Side-chain preferences of a nanobody modelled against a Bacillus acyl carrier protein

A glutamate on a helix of the target, a Bacillus acyl carrier protein, stands out in the binding site, accepting hydrogen bonds from the backbone of the starting nanobody's CDR3 loop. All structures and binding effects described here come from computed models of the interface, not from measurement.

Target sequence: MEIRNLSVNNLIEDITKMVVETLNLAEAPQHTEDLKTLGMDSLNTVSLIIKLEGCFNFEFDDHELHPKNFSTILNIIQLVENKISPK

Starting nanobody: QVQLVESGGGLVQAGGSLRLSCTASGYISEYQRTAWYRQAPGKERELVAAIYSGGSTNYADSVKGRFTISRDNTKNTVSLQMDSLKPEDTAVYYCNATVILRLVGEIFDFWGQGTQVTVSS

This is the structural model for those sequences.
Amino acid sequence: MEIRNLSVNNLIEDITKMVVETLNLAEAPQHTEDLKTLGMDSLNTVSLIIKLEGCFNFEFDDHELHPKNFSTILNIIQLVENKISPK
Amino acid sequence: QVQLVESGGGLVQAGGSLRLSCTASGYISEYQRTAWYRQAPGKERELVAAIYSGGSTNYADSVKGRFTISRDNTKNTVSLQMDSLKPEDTAVYYCNATVILRLVGEIFDFWGQGTQVTVSS
């Protein structure tokens, strides 16, 4: 029987999976790869934002929603980590 | 892809100054640590100076008071001002930038190819 951990322990894997699903990719991209070259656009960015907010139970501030913030998986992980970190 | 590109190295006389710059390509909104390391022939690479996203700095004892690290977030650059240079400062200088993911406990390090600094007597 497999014991499942909550999302913090799997943050990188979960976010990577959400990006793969949102962009309908055949394989996981490198964490620093430019997602615009893989088909990221304004519509699927909104879809990804909704998934992230729902999965990790937070809301992005308006100034965080700049499209450049979602151009690499590594930066998306950094944004989510900053939102869910204890203060 | 994140790539770090150093510039500003060269030959200088003892007592002179140089300013190294390092620019990161690829989009990362914040590096938690950026640093300069150096490696002289036959020696291990050593930390010269580091600057953290909060603004704090750390310097090797051998360069305190002579070197100043600074960061320009609008240009995504880190610089090292090197004053009062000595022949002992001769080395290849490497730029390093680090993303630290505290909750997952992962560190992503990026390194430049290095720039030669030669200080003649």
């Amino acid at each position: 029987m497999e014991i499942r951990n909550l999302s913090v322990n799997n943050l990188i894997e979960d976010i990577t999976k959400m990006v793969v699903e949102t962009l309908n990719l055949a394989e996981a991209p490198q964490h620093t790869e430019d997602l615009k070259t893989l088909g990221m656009d304004s519509l699927n960015t909104v879809s990804l934002i909704i998934k992230l907010e729902g999965c990790f139970n937070f809301e992005f501030d308006d100034h965080e929603l700049h499209p450049k913030n979602f151009s690499t998986i590594l930066n998306i992980i950094q944004l989510v980590e900053n939102k869910i970190s204890p203060k | 892809q994140v790539q770090l590109v150093e510039s500003g190295g060269g030959l200088v006389q003892a007592g002179g100054s140089l300013r190294l710059s390092c620019t990161a390509s690829g989009y990362i909104s914040e590096y938690q640590r950026t640093a300069w390391y150096r490696q002289a022939p036959g020696k291990e690479r050593e930390l010269v100076a580091a600057i953290y996203s909060g603004g704090s700095t750390n310097y090797a004892d051998s360069v305190k008071g002579r070197f100043t690290i600074s960061r320009d977030n609008t240009k995504n650059t880190v610089s090292l001002q090197m004053d009062s240079l000595k022949p002992e400062d001769t080395a290849v200088y490497y730029c390093n930038a680090t993303v630290i993911l505290r909750l997952v406990g992962e560190i992503f390090d990026f390194w430049g190819q290095g720039t030669q600094v030669t200080v003649s007597s």

Numbering is sequential along each chain, with no antibody scheme applied. At the outset, binder residues 102 to 104 bond to that glutamate, Glu81, while CDR3 side chains cover target Ile12, Leu74 and Ile77. CDR1 forms hydrogen bonds with target Asn69, Asn75 and Gln78. Each trial mutates the current lead, initially this nanobody, and is compared with it.

When Ser29Leu/Gln32Phe is put into the binder, predicted affinity falls. Both CDR1 side chains originally form hydrogen bonds, Ser29 with target Asn75 and Gln32 with target Gln78, and neither replacement can do so. The variant cannot be placed reliably, so its contacts are unknown. The starting design remains the current lead.

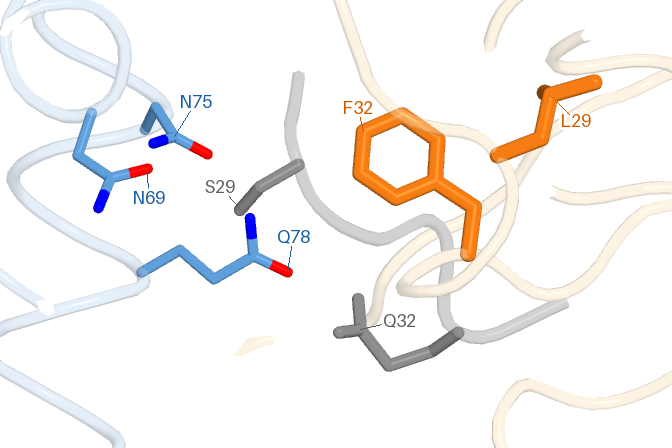
Ser29Leu/Gln32Phe laid onto the starting pose near target Asn69, Asn75 and Gln78, with old side chains gray, new ones orange and target residues blue. Here and below, any dashes link polar atoms that lie close in one sampled model; the text counts only contacts that most of the models share.

With Ser29Leu/Ser53Asp, the modelled interaction is reinforced. Leu29 gives up the serine's side-chain bond to target Asn75 but keeps the backbone bond and rests against Gln78 and Leu79. Asp53, in CDR2, makes no lasting contact, like the serine before it. The added nonpolar contact is a plausible cause, and the result casts suspicion on Phe32 in the previous trial. Both mutations are carried forward.

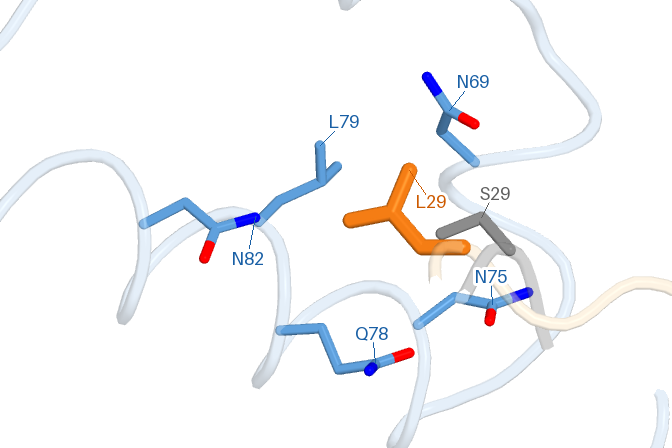
Ser29Leu with target Asn69, Asn75, Gln78, Leu79 and Asn82.

The complex bearing Ile28Val/Gln32Asp is predicted to be tighter than that of the current lead. Position 28 only grazes the target with either side chain. Gln32 by now merely brushes target Gln78, whereas Asp32 forms a salt bridge with Lys87, which also pairs with binder Glu30 and Asp53. This gathering of acids around a positive charge may explain the gain. The variant becomes the current lead.

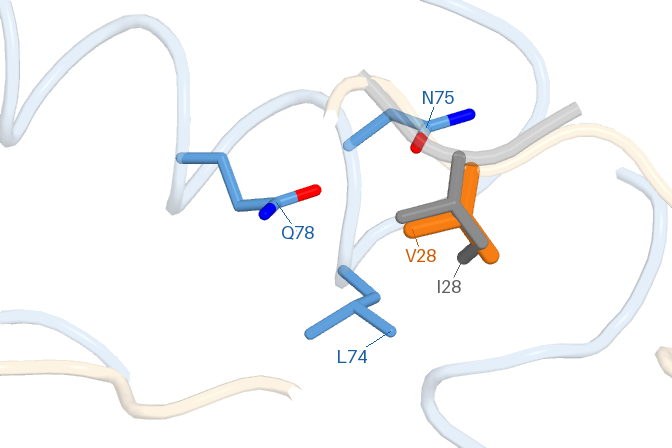
Ile28Val beside target Leu74, Asn75 and Gln78.

According to the model, Ile107Thr/Phe108Tyr likely enhances binding. Position 107 in CDR3 has no steady contact before or after. Tyr108 keeps the phenylalanine's contacts with target His31 and Leu74, and its hydroxyl can supply the new hydrogen bond to His31. Tyrosine seems well matched to this partly polar, partly oily spot, although Thr107 may also contribute. Both are retained.

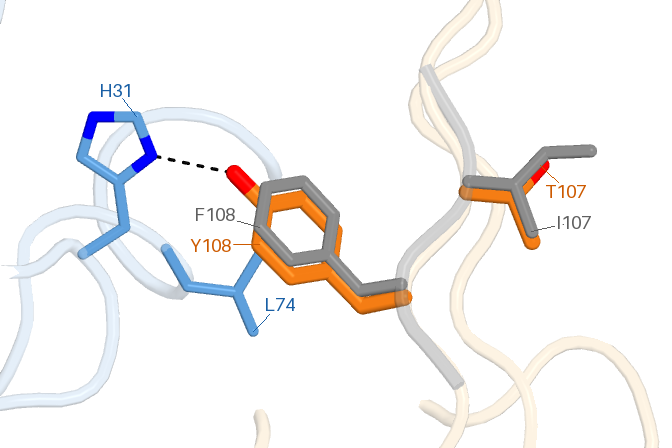
Ile107Thr/Phe108Tyr with target His31 and Leu74.

For Val104Arg/Tyr108Phe, the prediction is strongly unfavorable. Val104 lies against target Leu11 and Ile12 and bonds to Glu81 through its backbone. Arg104 keeps only the Ile12 contact and adds a salt bridge with Glu13, while Phe108 loses the bond to His31. The new charge pair apparently cannot repay these losses, and the variant is set aside.

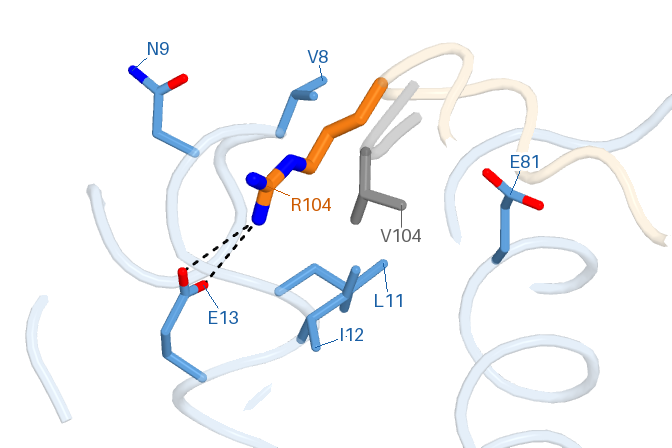
Val104Arg among target Val8, Asn9, Leu11, Ile12, Glu13 and Glu81.

If Glu30Ser/Val104Asp is introduced, binding is expected to be greatly impaired. Ser30 preserves the backbone bond to target Gln78 but loses the salt bridge with Lys87. Asp104, like the arginine, stays on Ile12 while losing Leu11 and Glu81, and binder Tyr27 also loses several contacts. Charge of either sign seems ill suited to the nonpolar patch under position 104, though neither was tested alone. The current lead stands.

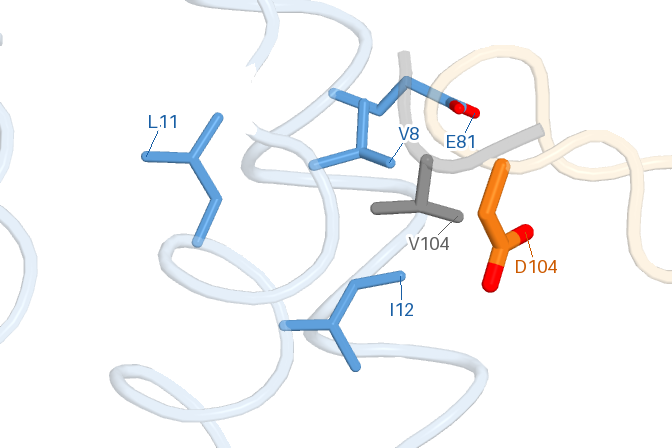
Val104Asp near target Val8, Leu11, Ile12 and Glu81.

Putting Val28Pro/Leu101Phe into the binder lowers predicted affinity sharply. Val28 is marginal to the interface, but Leu101 sits on target Leu74 and Ile77. No trustworthy pose emerges for the variant. Proline might distort CDR1, or the aromatic ring might crowd the target helix. Neither mutation is kept.

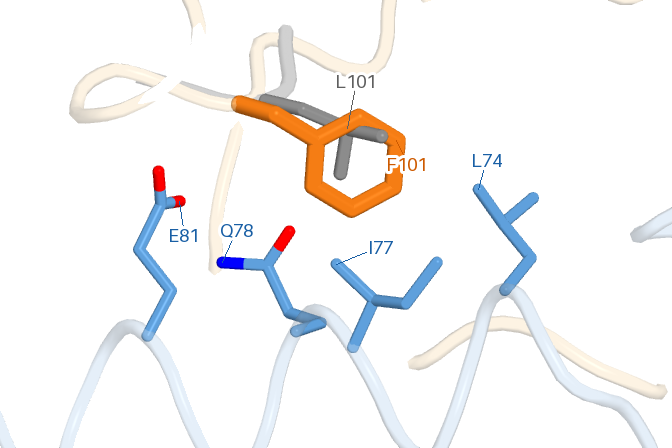
Leu101Phe with target Leu74, Ile77, Gln78 and Glu81.

With Val99Arg/Tyr108Asn, the computed interaction is severely undermined. Both original CDR3 residues cover target Leu74, with Val99 also touching Gln78 and Tyr108 bonding to His31. The variant's placement is again uncertain, but surrounding a leucine with charged and polar groups would be expected to cost hydrophobic contact. The current lead is unchanged.

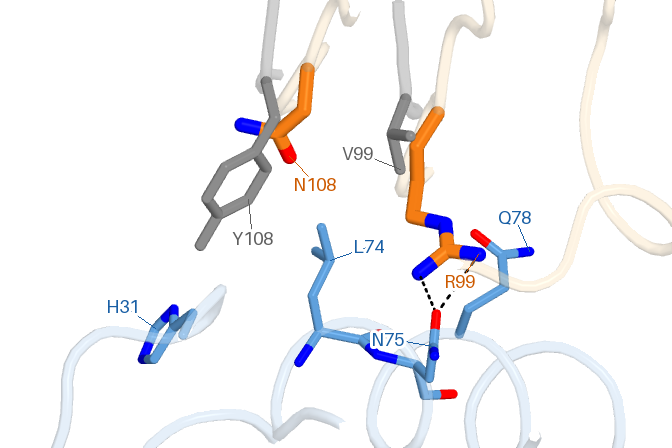
Val99Arg/Tyr108Asn with target His31, Leu74, Asn75 and Gln78.

The complex bearing Leu29Ala/Ile100Pro is predicted to be much looser. Ala29 keeps the backbone bonds to target Asn75 and Gln78 but no longer reaches Leu79. Ile100 only skims Glu81; Pro100 gains a backbone bond to Gln78, but neighboring Val99 loses contact with that residue. The shorter side chain or the stiffer CDR3 could be responsible, and both are discarded.

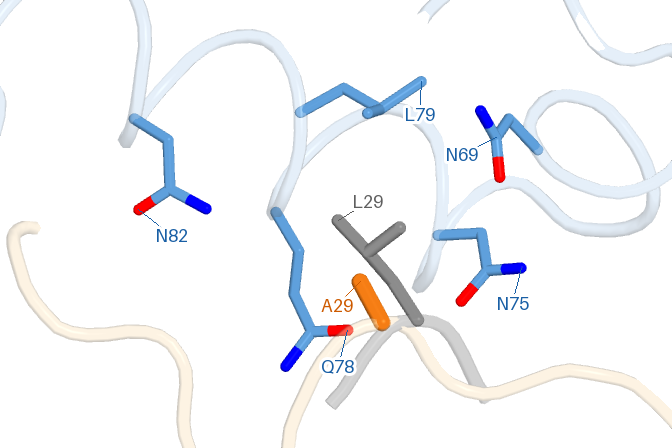
Leu29Ala with target Asn69, Asn75, Gln78, Leu79 and Asn82.

The model indicates that Tyr27Asp/Asp53Gly greatly diminishes binding. Tyr27 lies across target Lys68, Asn69 and Asn75 and hydrogen bonds to Asn69. Asp27 retains just a backbone bond to Asn75 and forms no salt bridge with Lys68. Gly53 forfeits the salt bridge with Lys87, and binder Arg102 loses bonds to Asn82 and Ser85. With contacts lost in separate regions, the cost cannot be apportioned. The current lead stays.

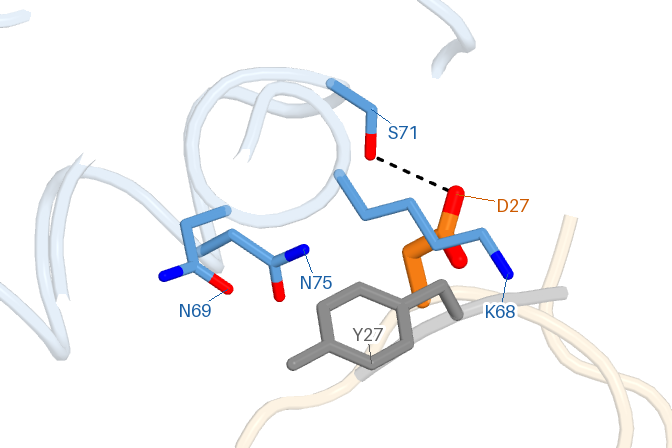
Tyr27Asp near target Lys68, Asn69, Ser71 and Asn75.

Tyr27Gln/Val28His is computed to be unfavorable. Gln27 leaves the tyrosine's site for target Thr72, while the previously peripheral position 28, now histidine, takes over the Lys68 contact and the Asn69 bond. Binder Leu29, however, loses its backbone bonds to Asn75 and Gln78. A ring supplied from the next position seems an imperfect substitute for Tyr27, and the variant is dropped.

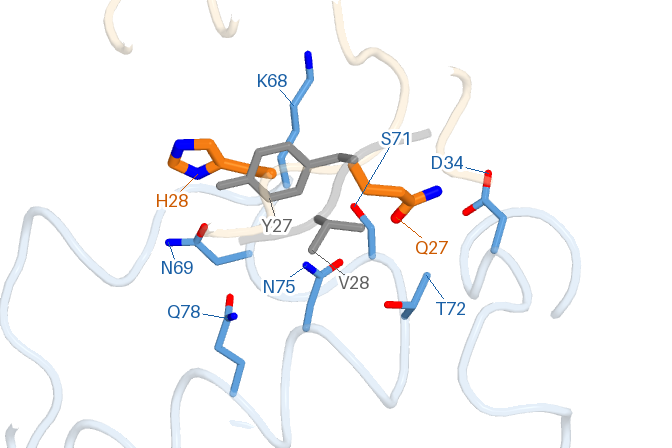
Tyr27Gln/Val28His with target Lys68, Asn69, Thr72, Asn75 and Gln78.

If Leu101Ile/Glu106Asp is introduced, essentially no change in binding is predicted. Ile101 keeps target Ile77 and trades Leu74 for Ile12, while Asp106 touches Ile12 as the glutamate did. Binder Arg102 gains a salt bridge with Glu81 and Phe110 gains contact with Leu74, but Val104 loses its backbone bond. These conservative exchanges appear to balance out, and the current lead is retained.

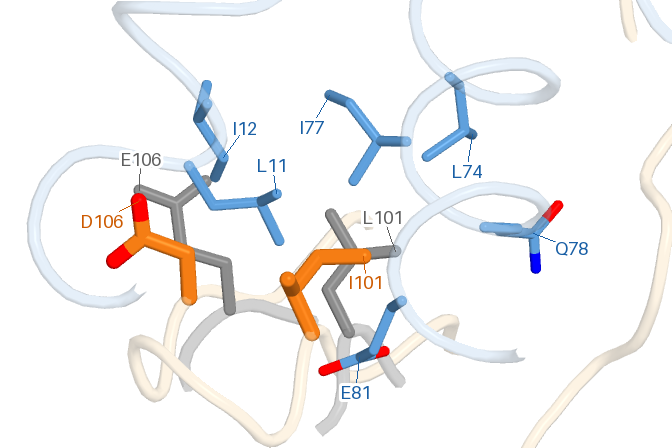
Leu101Ile/Glu106Asp with target Leu11, Ile12, Leu74, Ile77, Gln78 and Glu81.

When Thr98Ala/Gly105Pro is put into the binder, predicted affinity rises. Neither CDR3 position holds a steady contact before or after. Elsewhere, Arg102 gains its salt bridge with target Glu81, Phe110 meets Leu74, and Val104 loses its backbone bond. Because the previous trial shows these same shifts without benefit, the contacts do not explain the gain. Proline may steady the loop in a suitable shape. This variant becomes the current lead.

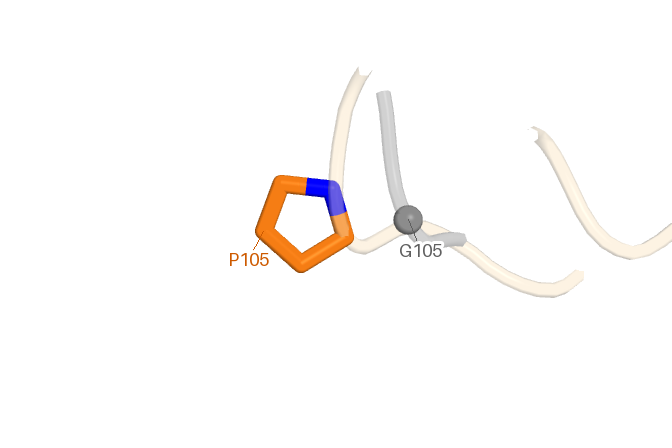
Gly105Pro, with no target residue near enough to be drawn.

With Val99Ile/Phe110Trp, the modelled interaction is greatly weakened. Ile99 touches target Leu74 and Gln78 just as valine does, and Trp110 keeps Leu74 but loses Thr32. So small a change in contacts hardly accounts for the result, though both side chains grow and may crowd the space around Leu74. Neither is adopted.

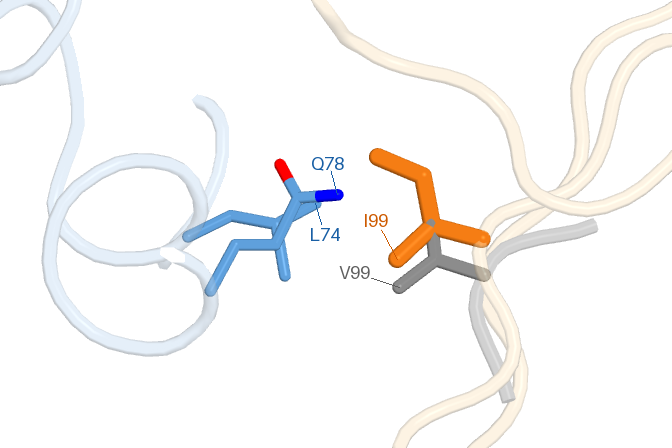
Val99Ile against target Leu74 and Gln78.

The complex bearing Asp53Glu/Tyr108Met is predicted to be far looser. Glu53 maintains the salt bridge with target Lys87. Met108 still touches His31 and Leu74 but loses the hydrogen bond to His31, and binder Leu29 loses its backbone bond to Asn75. The result fits a preference for tyrosine at 108, although the longer acid may share the blame. The current lead remains.

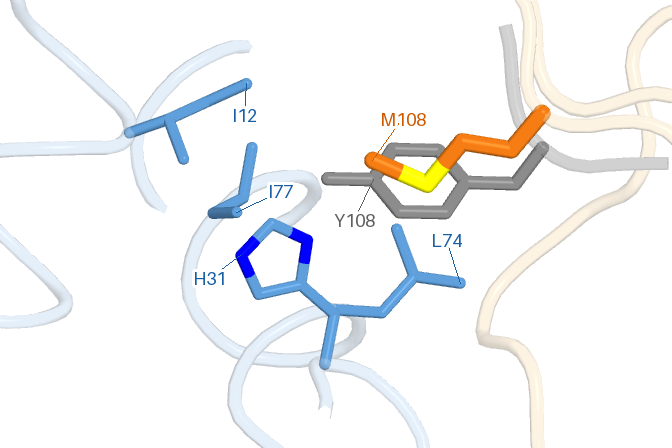
Tyr108Met with target Ile12, His31, Leu74 and Ile77.

According to the model, Arg102Lys/Phe110Leu likely reduces binding greatly. Arg102 forms a salt bridge with target Glu81 and hydrogen bonds to Asn82 and the backbone of Glu81 and Ser85, despite lying near the like-charged Lys87. Lys102 retains only its own backbone bond to Glu81. Leu110 leaves Leu74 and just brushes Thr32, and binder Glu30 and Asp32 disengage from Lys87. Lysine probably cannot reproduce the spread of bonds offered by arginine's guanidinium group. The variant is not kept.

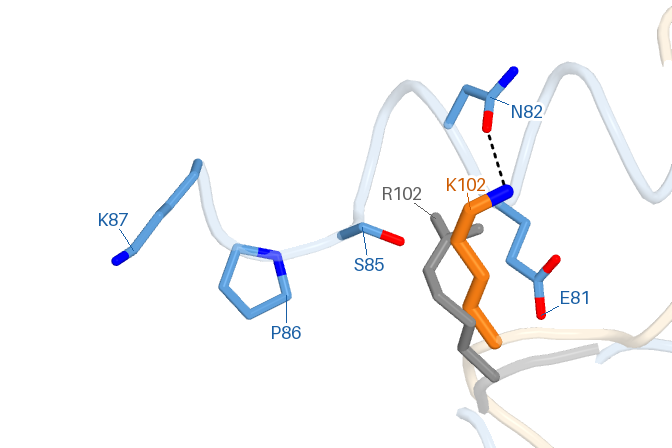
Arg102Lys with target Glu81, Asn82, Ser85, Pro86 and Lys87.

For Val28Ala/Asp32Glu, the prediction is strongly unfavorable. Ala28 gains a backbone bond to target Gln78, which valine only grazes, and Glu32 bonds to Gln78 instead of pairing with Lys87. The binder shifts on the target, and Tyr27 loses Lys68, Asn69 and Asn75. Preserving charge at position 32 does not preserve the salt bridge here, though either mutation could drive the shift. Both are set aside.

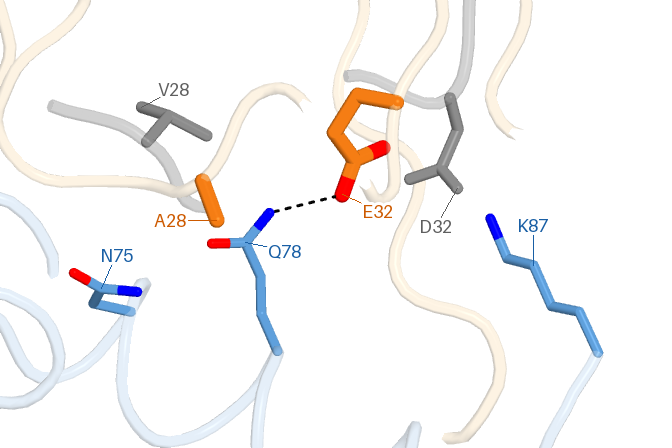
Val28Ala/Asp32Glu with target Asn75, Gln78 and Lys87.

The best design overall is the lead established by Thr98Ala/Gly105Pro, which also carries Ile28Val, Ser29Leu, Gln32Asp, Ser53Asp, Ile107Thr and Phe108Tyr. It is predicted to bind far better than the start, and its interface is modelled with confidence.

Final sequence: QVQLVESGGGLVQAGGSLRLSCTASGYVLEYDRTAWYRQAPGKERELVAAIYDGGSTNYADSVKGRFTISRDNTKNTVSLQMDSLKPEDTAVYYCNAAVILRLVPETYDFWGQGTQVTVSS

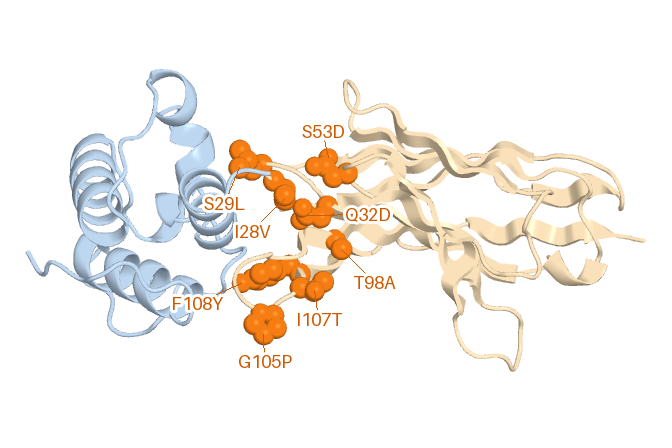
The final complex, with the target pale blue, the binder pale orange and side chains that differ from the start as orange spheres.

Since every trial pairs two mutations, preferences at single positions remain inferences. The predictions favor a CDR3 that covers the target's nonpolar surface with moderately sized hydrophobic side chains: Val99 on Leu74, leucine or isoleucine at 101 on Ile77, Leu103 on Val8, Leu11 and Ile84, and Val104 on Ile12. Tyr108 and Phe110 complete the cover of Leu74, with the tyrosine also bonding to His31. Arginine is favored at 102, where it engages target Glu81, Asn82 and Ser85, and the backbone at 102 and 103 bonds to Glu81.

In CDR1, the predictions favor tyrosine at 27 against target Lys68 and Asn69, and leucine at 29 reaching Leu79. Acids at binder positions 30, 32 and 53 suit target Lys87, with aspartate preferred at the latter two. The models argue against charge at 99 or 104, extra bulk at 99, 101 or 110, and loss of the rings at 27, 108 or 110. Even conservative exchanges call for caution around Glu81 and Lys87, where the length and shape of a side chain appear to matter along with its charge.